User: What surface does this antibody Fv cover on its target, a polyhydroxyalkanoic acid synthase sequence from unclassified Limnohabitans?

Target: MAEILIQRAHTLGMEKARTIAAKWQQEAQDDWGMDCTYVANETNEQGELQDRLNFERAGASGYLEVTATQLTMKLELGFLMASFKDKIEEKITGNLDKLLA

Starting design: VH: DVQLQESGPSLVKPSQTLSLTCSVTGDSITVNGWSWIRKFPGNRLEYMGFVSYSGDTQYNPSLKSRISITRDTSKNQYYLDLNSVTTEDTATYYCANSLFDYWGQGTLVTVSA VL: DIVLTQSPATLSVTPGNSVSLSCRASQSVGIFLHWYQQKSHESPRLLIKYIDELESGIPSRFSGSGSGTDFTLSINSVETEDFGMYFCQQTGFDPATFGGGTKLEIK

Predicted structure:
């Protein structure tokens, strides 16, 4: 199993972060074949408002957490996809950075 | 500069175990994953399974418990064992890296009495 | 298993003309769609990886496109060395699977 963890600080605020999460959800479903579950309006350990997008498919699972100032993405890869970890990380990092621009 | 070469018998009798070796040169087998693929008469390709860089294996469910892929890091080789073969296992067998950009030349294995 | 359906099964073309080969997946495979060429008595040769990335050493007349479940390999101005079998492959779901192939032949 391989893991990808990506963290990005931002100044966009919660409303725009939710827009980014929605775009990510659409891409995960359409382009990556993932099943997604969105959990809004949680409170994290720091008392901050946090939403969590969970995504999974055979061979991969993960989440995207968003707050007003942070995006955190974790992806766990099964054996076949772990061979492509570097390519997956490159594509995900590039896509996430484009959404934050 | 990575090269893969299959070796093993070209004829195997039904019910026996088909055993093949892939010799890898130009890179250590511990830095990549390694696969076996076969091509049946009629040009159908089937992915059989692989061994990861950490030594973990994953197999095509269609081969059930008949398949075993192992490696010997000291010889820079990895192996295919396919148990209980039938004539339907007649195919050209290829070794390849897990990214499928390097392939061996293939070896035809015929299963017949 | 993910079924990849390639069409047409055989494509006859005069050298110099352009062609497109289709691969349709039974469900979305993400970026994990790749194209191979295999000539008689040779191993498969990777042409295009991750839908549209040309493998090093492959002529620029080859290109890939598509998304979701529908993918295309295009060859601009087919040359005589391009004749042979073409396979699509998905590696996004276990087990990896190949399409049934398209034979490209001289007309």

Reply: It covers a mostly helical patch. Target Trp32, Phe79, Leu80, Met81, Phe84 and Ile88 supply hydrophobic surface, accompanied by Asp31, Ser83, Lys87, Lys91 and, on a strand, Arg57. Numbering is sequential along each chain. All structures and binding changes here are computed predictions, not observations.

User: How does a variant with heavy Gln58 to His, light Ser28 to Met and light Gly92 to Leu compare with the starting parent?

Reply: It ranks worse. In the parent, heavy Gln58 rests on target Phe79, light Ser28 grazes the region around target Asp31, and the light Gly92 backbone hydrogen-bonds to target Arg57. The variant has no reliable pose, so the cause is unclear.

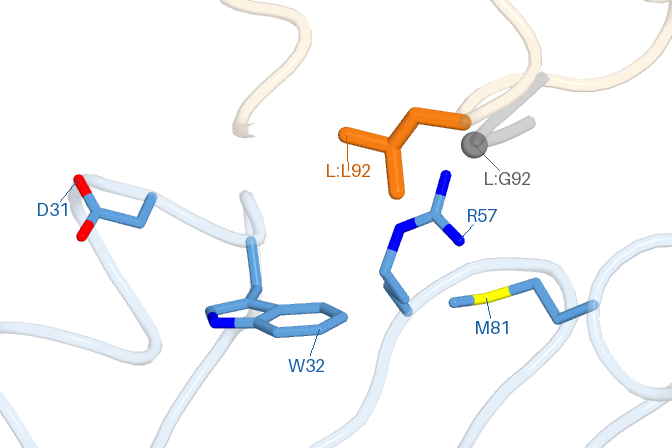
Light Gly92 to Leu, old side chain gray and new orange, with target Asp31, Trp32, Arg57 and Met81 in blue. These views use one predicted model apiece and draw its polar contacts as dashes; the text follows the consensus of the predictions, so the two can differ.

User: What about light Tyr50 to Val?

Reply: The modelled interaction gets weaker. This CDR-L2 tyrosine lies against target Phe84 and Lys87. The variant's placement is uncertain, but valine is probably too short to cover both.

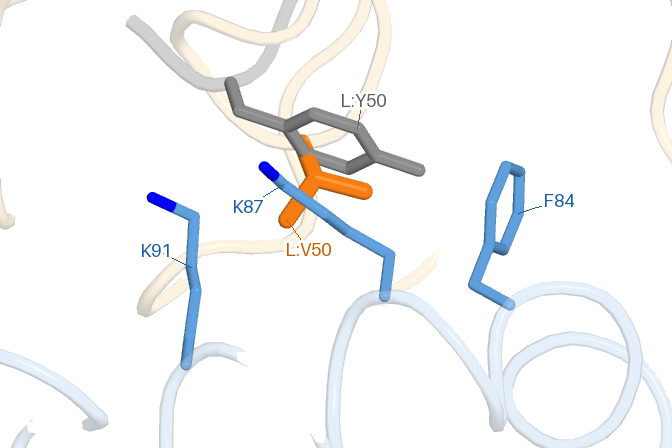
Light Tyr50 to Val, with target Phe84, Lys87 and Lys91.

User: And light Thr91 to Tyr?

Reply: That is predicted to be deleterious. The CDR-L3 threonine touches target Phe84, and a large ring may not fit there, though no dependable pose confirms this.

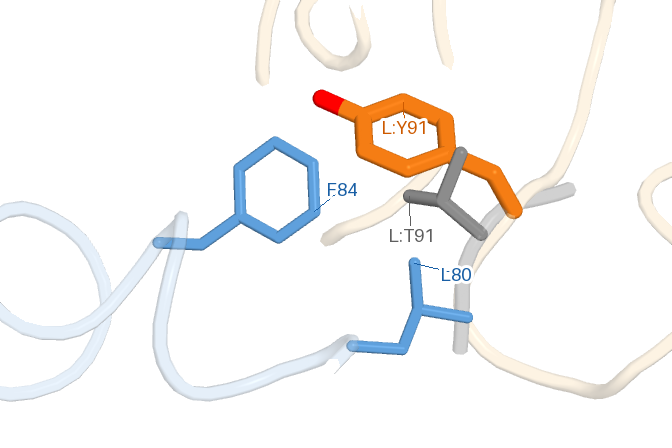
Light Thr91 to Tyr, with target Leu80 and Phe84.

User: Suppose heavy Phe50 to Thr comes with heavy Ser98 to Val?

Reply: The pair is predicted to be neutral, so the parent stays. Heavy Phe50 meets target Phe79, and heavy Ser98 hydrogen-bonds to target Ser83. The new arrangement is unresolved, leaving it unexplained why giving up a ring and a hydroxyl costs so little.

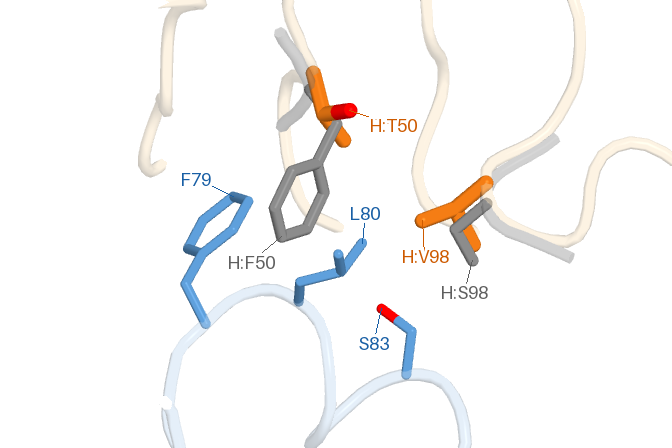
Heavy Phe50 to Thr and Ser98 to Val, with target Phe79, Leu80 and Ser83.

User: What does light Gly92 to Phe do?

Reply: It ranks far better and becomes the parent. The backbone hydrogen bond to target Arg57 survives, and the new ring settles against target Trp32 and Met81, plausibly burying hydrophobic surface that glycine cannot reach. Elsewhere, heavy Phe100 gains target Leu80, while light Gly30 loses its backbone bond to target Asp31.

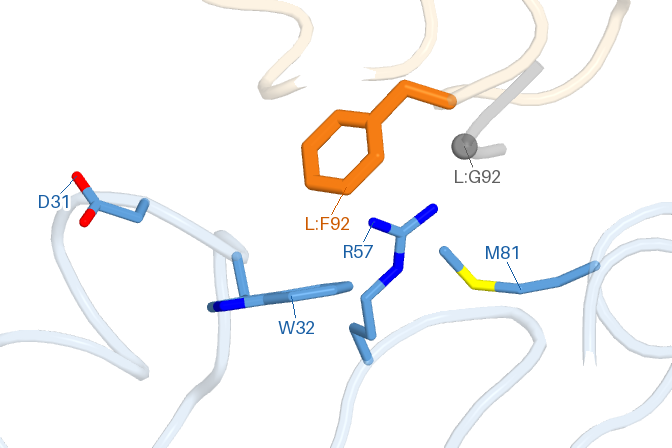
Light Gly92 to Phe, with target Asp31, Trp32, Arg57 and Met81.

User: How does light Ala96 to Tyr fare?

Reply: It ranks about level and is not kept. Tyrosine presses against target Leu80, which alanine only brushes, but heavy Phe100 and light Thr91 lose that same leucine. The gain and losses may cancel.

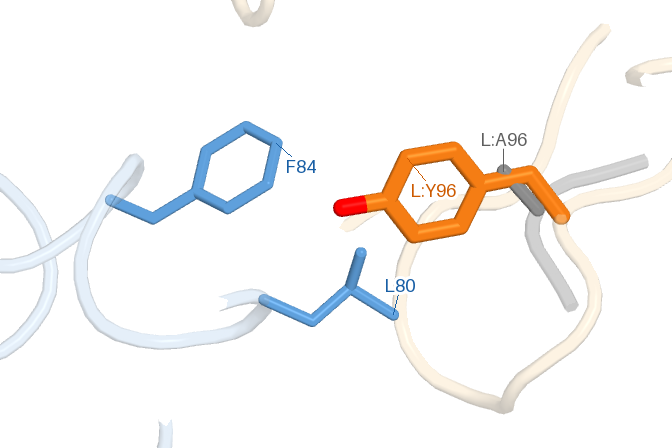
Light Ala96 to Tyr, with target Leu80 and Phe84.

User: What of heavy Ser98 to Val with light Glu53 to Trp?

Reply: This variant is far inferior by the score and cannot be placed reliably. It gives up the serine's hydrogen bond to target Ser83 and the CDR-L2 glutamate's salt bridge to target Lys87. The valine appeared earlier in a neutral pair, so suspicion falls on light 53.

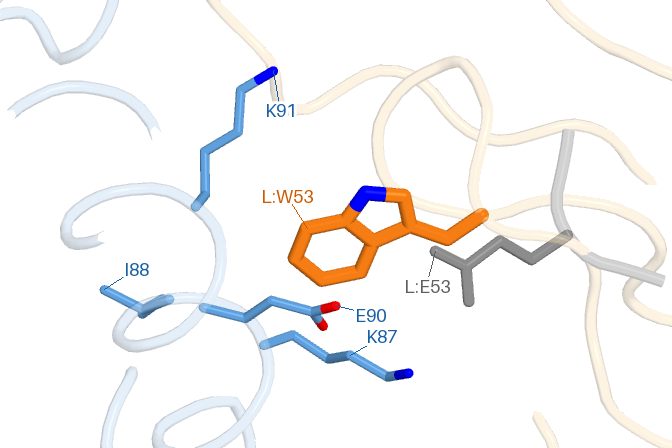
Light Glu53 to Trp, with target Lys87, Ile88, Glu90 and Lys91.

User: And light Glu53 to Tyr alone?

Reply: The modelled interaction gets much weaker, again with an uncertain pose. Although the glutamate sits near the like-charged target Glu90, its pairing with target Lys87 apparently matters more, and an uncharged ring cannot replace it.

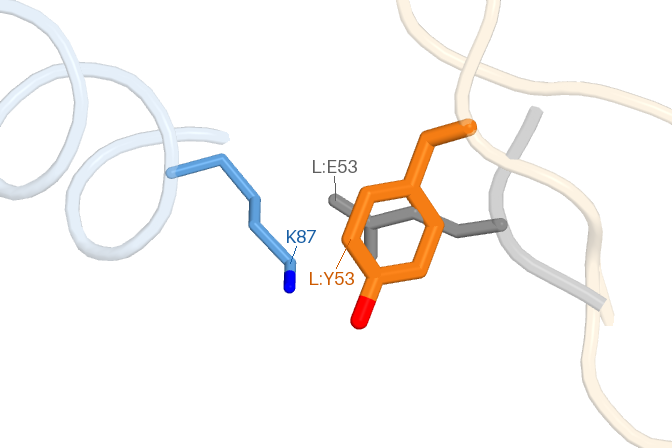
Light Glu53 to Tyr, with target Lys87.

User: What happens with heavy Tyr53 to Pro, heavy Gln58 to Glu and light Gly30 to Asn?

Reply: Together they are predicted to be beneficial, and all carry forward. In CDR-L1, asparagine hydrogen-bonds to the backbone of target Asp31, which glycine only skims. In CDR-H2, glutamate keeps the contact with target Phe79, while proline gives up the tyrosine's bond to the target Met1 backbone. The new bond may help, but no replacement is isolated.

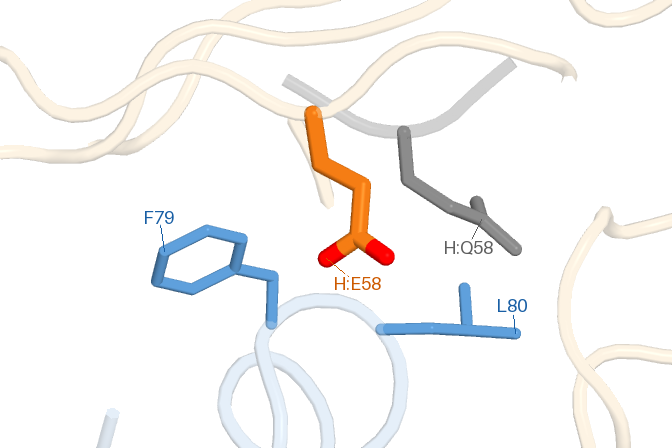
Heavy Gln58 to Glu, with target Phe79 and Leu80.

User: How about heavy Leu99 to Arg with light Tyr50 to Gln?

Reply: That ranks far worse. The CDR-H3 leucine and the tyrosine both lean on target Phe84, and neither replacement does. Arginine instead bonds to the target Ser83 backbone, and glutamine retains only target Lys87. Polar contacts seem a poor exchange for covering that ring.

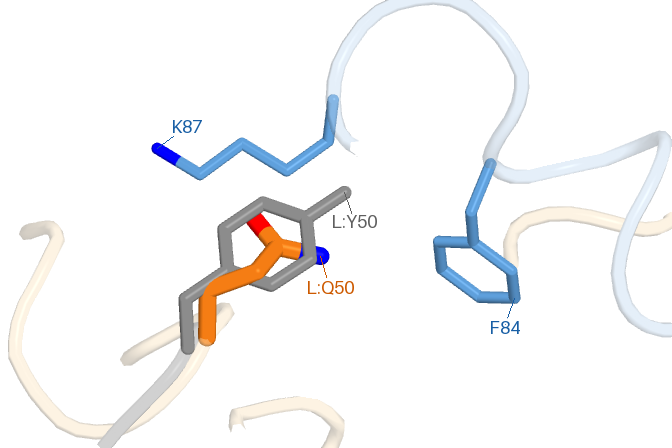
Light Tyr50 to Gln, with target Phe84 and Lys87.

User: Does heavy Glu58 to Val change anything?

Reply: It is predicted to be neutral, and glutamate stays. Both side chains touch target Phe79, suggesting that this contact does not need a charge.

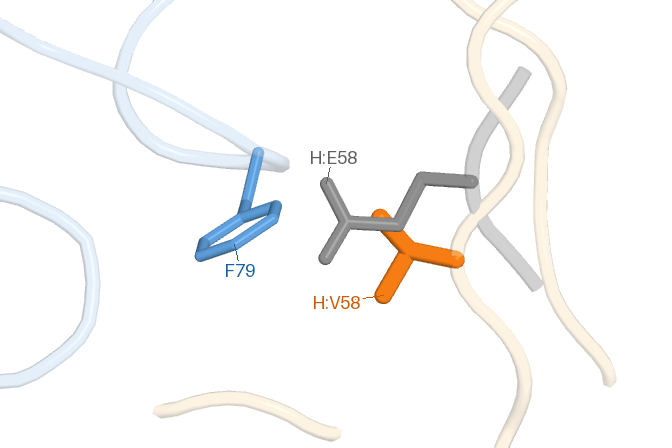
Heavy Glu58 to Val, with target Phe79.

User: What about heavy Leu99 to Phe, light Asn30 to Thr and light Tyr50 to Phe?

Reply: The combination is predicted to be strongly deleterious. It alters side chains that meet target Phe84, Lys87 and the Asp31 backbone in the parent. With no trustworthy pose, the cause stays open, but keeping heavy 99 hydrophobic and light 50 aromatic does not suffice here.

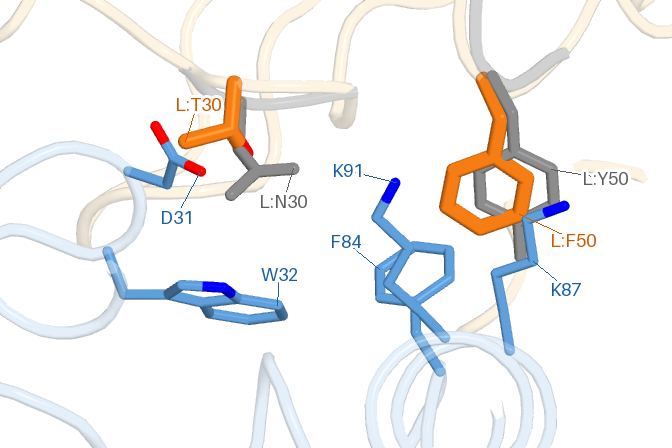
Light Tyr50 to Phe and Asn30 to Thr, with target Asp31, Trp32, Phe84, Lys87 and Lys91.

User: And heavy Asp56 to Gly?

Reply: The ranking is essentially unchanged, so the parent remains. The CDR-H2 aspartate rests against target Phe79 and glycine hardly reaches it, so that contact probably contributes little.

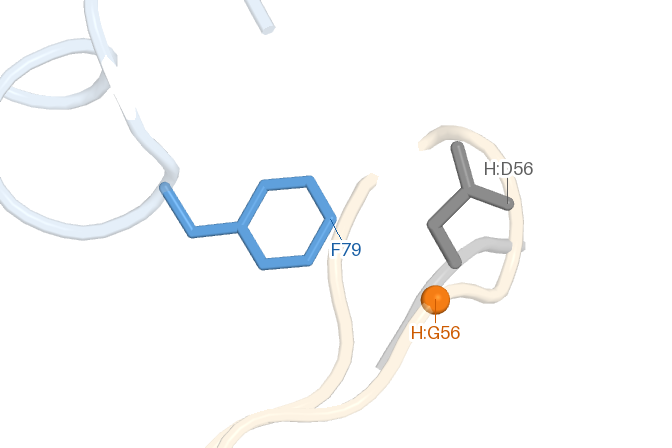
Heavy Asp56 to Gly, with target Phe79.

User: What follows from light Asn30 to Arg, Phe32 to Leu and Phe92 to Leu?

Reply: The variant is inferior by the score. Arginine trades the backbone hydrogen bond for salt bridges with target Glu27 and Asp31, and light Leu92 keeps its predecessor's contacts. Light Leu32, however, holds only target Phe84, losing Trp32 and Ile88. That lost coverage is a plausible cause, though not an isolated one.

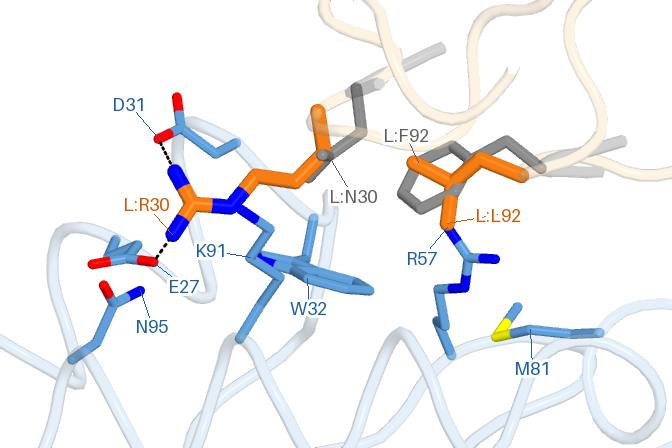
Light Phe92 to Leu and Asn30 to Arg, with target Glu27, Asp31, Trp32, Arg57 and Met81.

User: How do heavy Ser98 to Gly and light Ile31 to Phe fare?

Reply: The modelled interaction gets stronger, making this the parent. The CDR-L1 phenylalanine keeps the isoleucine's contacts with target Lys87 and Lys91 and adds Trp32. Glycine gives up the hydrogen bond to target Ser83, while heavy Tyr47, Phe50 and Phe100 close around target Leu80. Better hydrophobic burial may explain the gain, and either replacement could contribute.

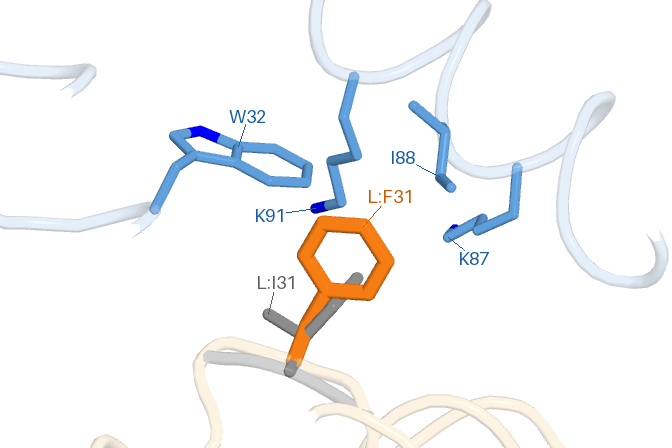
Light Ile31 to Phe, with target Trp32, Lys87, Ile88 and Lys91.

User: What about heavy Thr57 to Val with light Tyr50 to Glu?

Reply: They rank far worse. Heavy 57 goes from a faint touch on target Phe79 to no stable contact. The new glutamate still reaches target Phe84 and Lys87, but heavy Leu99 loses Phe84. A carboxylate probably suits that hydrophobic ring poorly, even with a lysine nearby.

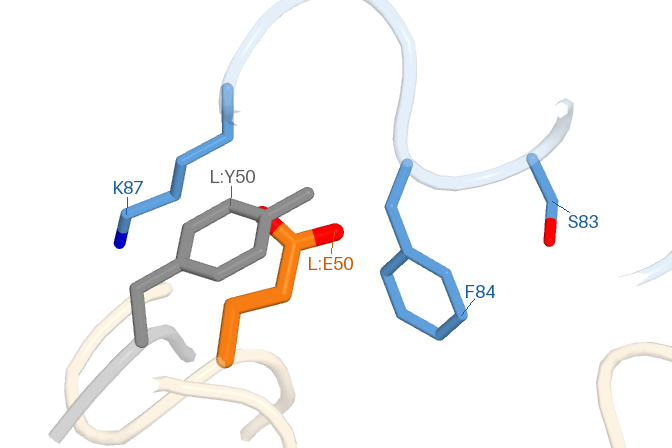
Light Tyr50 to Glu, with target Ser83, Phe84 and Lys87.

User: And heavy Glu58 to Leu, heavy Leu99 to Phe and light Asn30 to Ile?

Reply: The modelled interaction becomes much weaker. Heavy Leu58 only grazes target Phe79, and heavy Phe99 keeps target Ser83 but loses Phe84. Light Ile30 touches target Asp31 and Trp32 without the hydrogen bond. The heavy-chain rings also leave target Leu80, so several losses may add up.

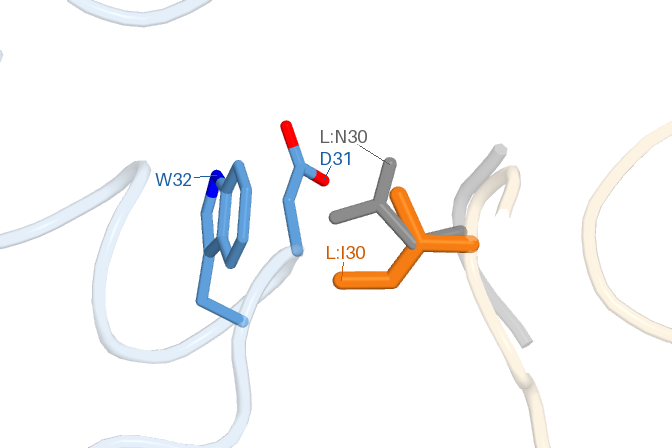
Light Asn30 to Ile, with target Asp31 and Trp32.

User: What does light Asn30 to Ser with light Phe93 to Lys give?

Reply: It is inferior by the score. Serine preserves the bond to the target Asp31 backbone, and position 93 has only marginal contact with target Arg57 either way. The contacts do not explain the decline.

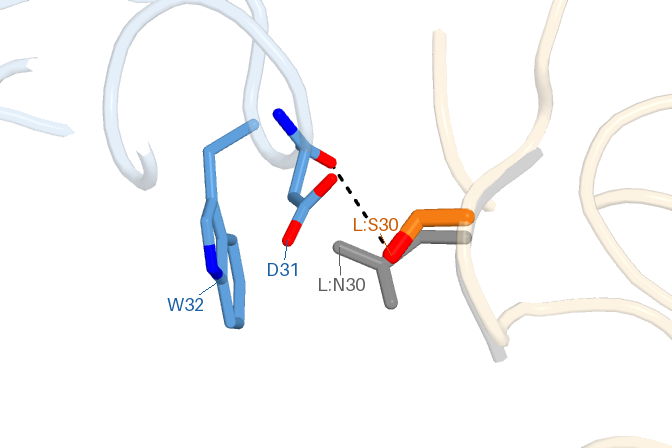
Light Asn30 to Ser, with target Asp31 and Trp32.

User: Which design is best overall?

Reply: It is the one carrying heavy Tyr53 to Pro, Gln58 to Glu and Ser98 to Gly, plus light Gly30 to Asn, Ile31 to Phe and Gly92 to Phe. It ranks far better than the start, and its interface is predicted with confidence.

Final design: VH: DVQLQESGPSLVKPSQTLSLTCSVTGDSITVNGWSWIRKFPGNRLEYMGFVSPSGDTEYNPSLKSRISITRDTSKNQYYLDLNSVTTEDTATYYCANGLFDYWGQGTLVTVSA VL: DIVLTQSPATLSVTPGNSVSLSCRASQSVNFFLHWYQQKSHESPRLLIKYIDELESGIPSRFSGSGSGTDFTLSINSVETEDFGMYFCQQTFFDPATFGGGTKLEIK

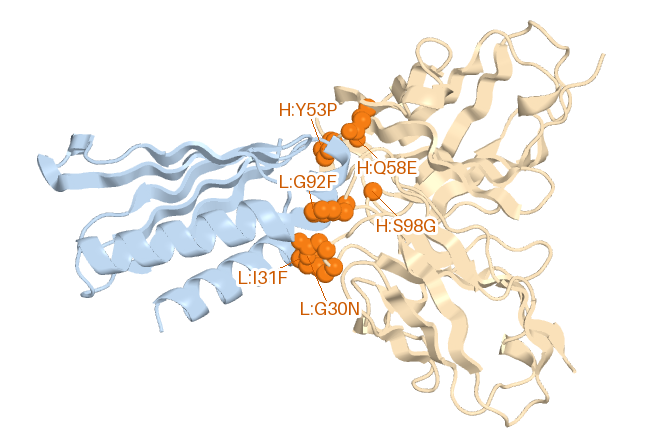
The whole final complex, target pale blue and binder pale orange, with side chains that differ from the start as orange spheres.

User: What does this target want from a binder?

Reply: The predictions favor aromatic cover for target Trp32 from light Phe31, Phe32 and Phe92, with the clearest evidence at 92, whose backbone also bonds to target Arg57. They favor surrounding target Phe84 with light Phe32, Tyr50, a compact Thr91 and heavy Leu99, and pairing light Glu53 with target Lys87. In the best design, light Asn30 bonds to the target Asp31 backbone and heavy-chain rings enclose target Leu80. Heavy 56 and 58, beside target Phe79, appear more tolerant.

The predictions argue against a ring at light 53 or 91 and valine at light 50. Every other variant changing light Tyr50, and every one changing heavy Leu99, also ranks far worse, though always with accompanying replacements. Above all, they disfavor losing the salt bridge to target Lys87 or trading hydrophobic cover of target Phe84 for polar contacts.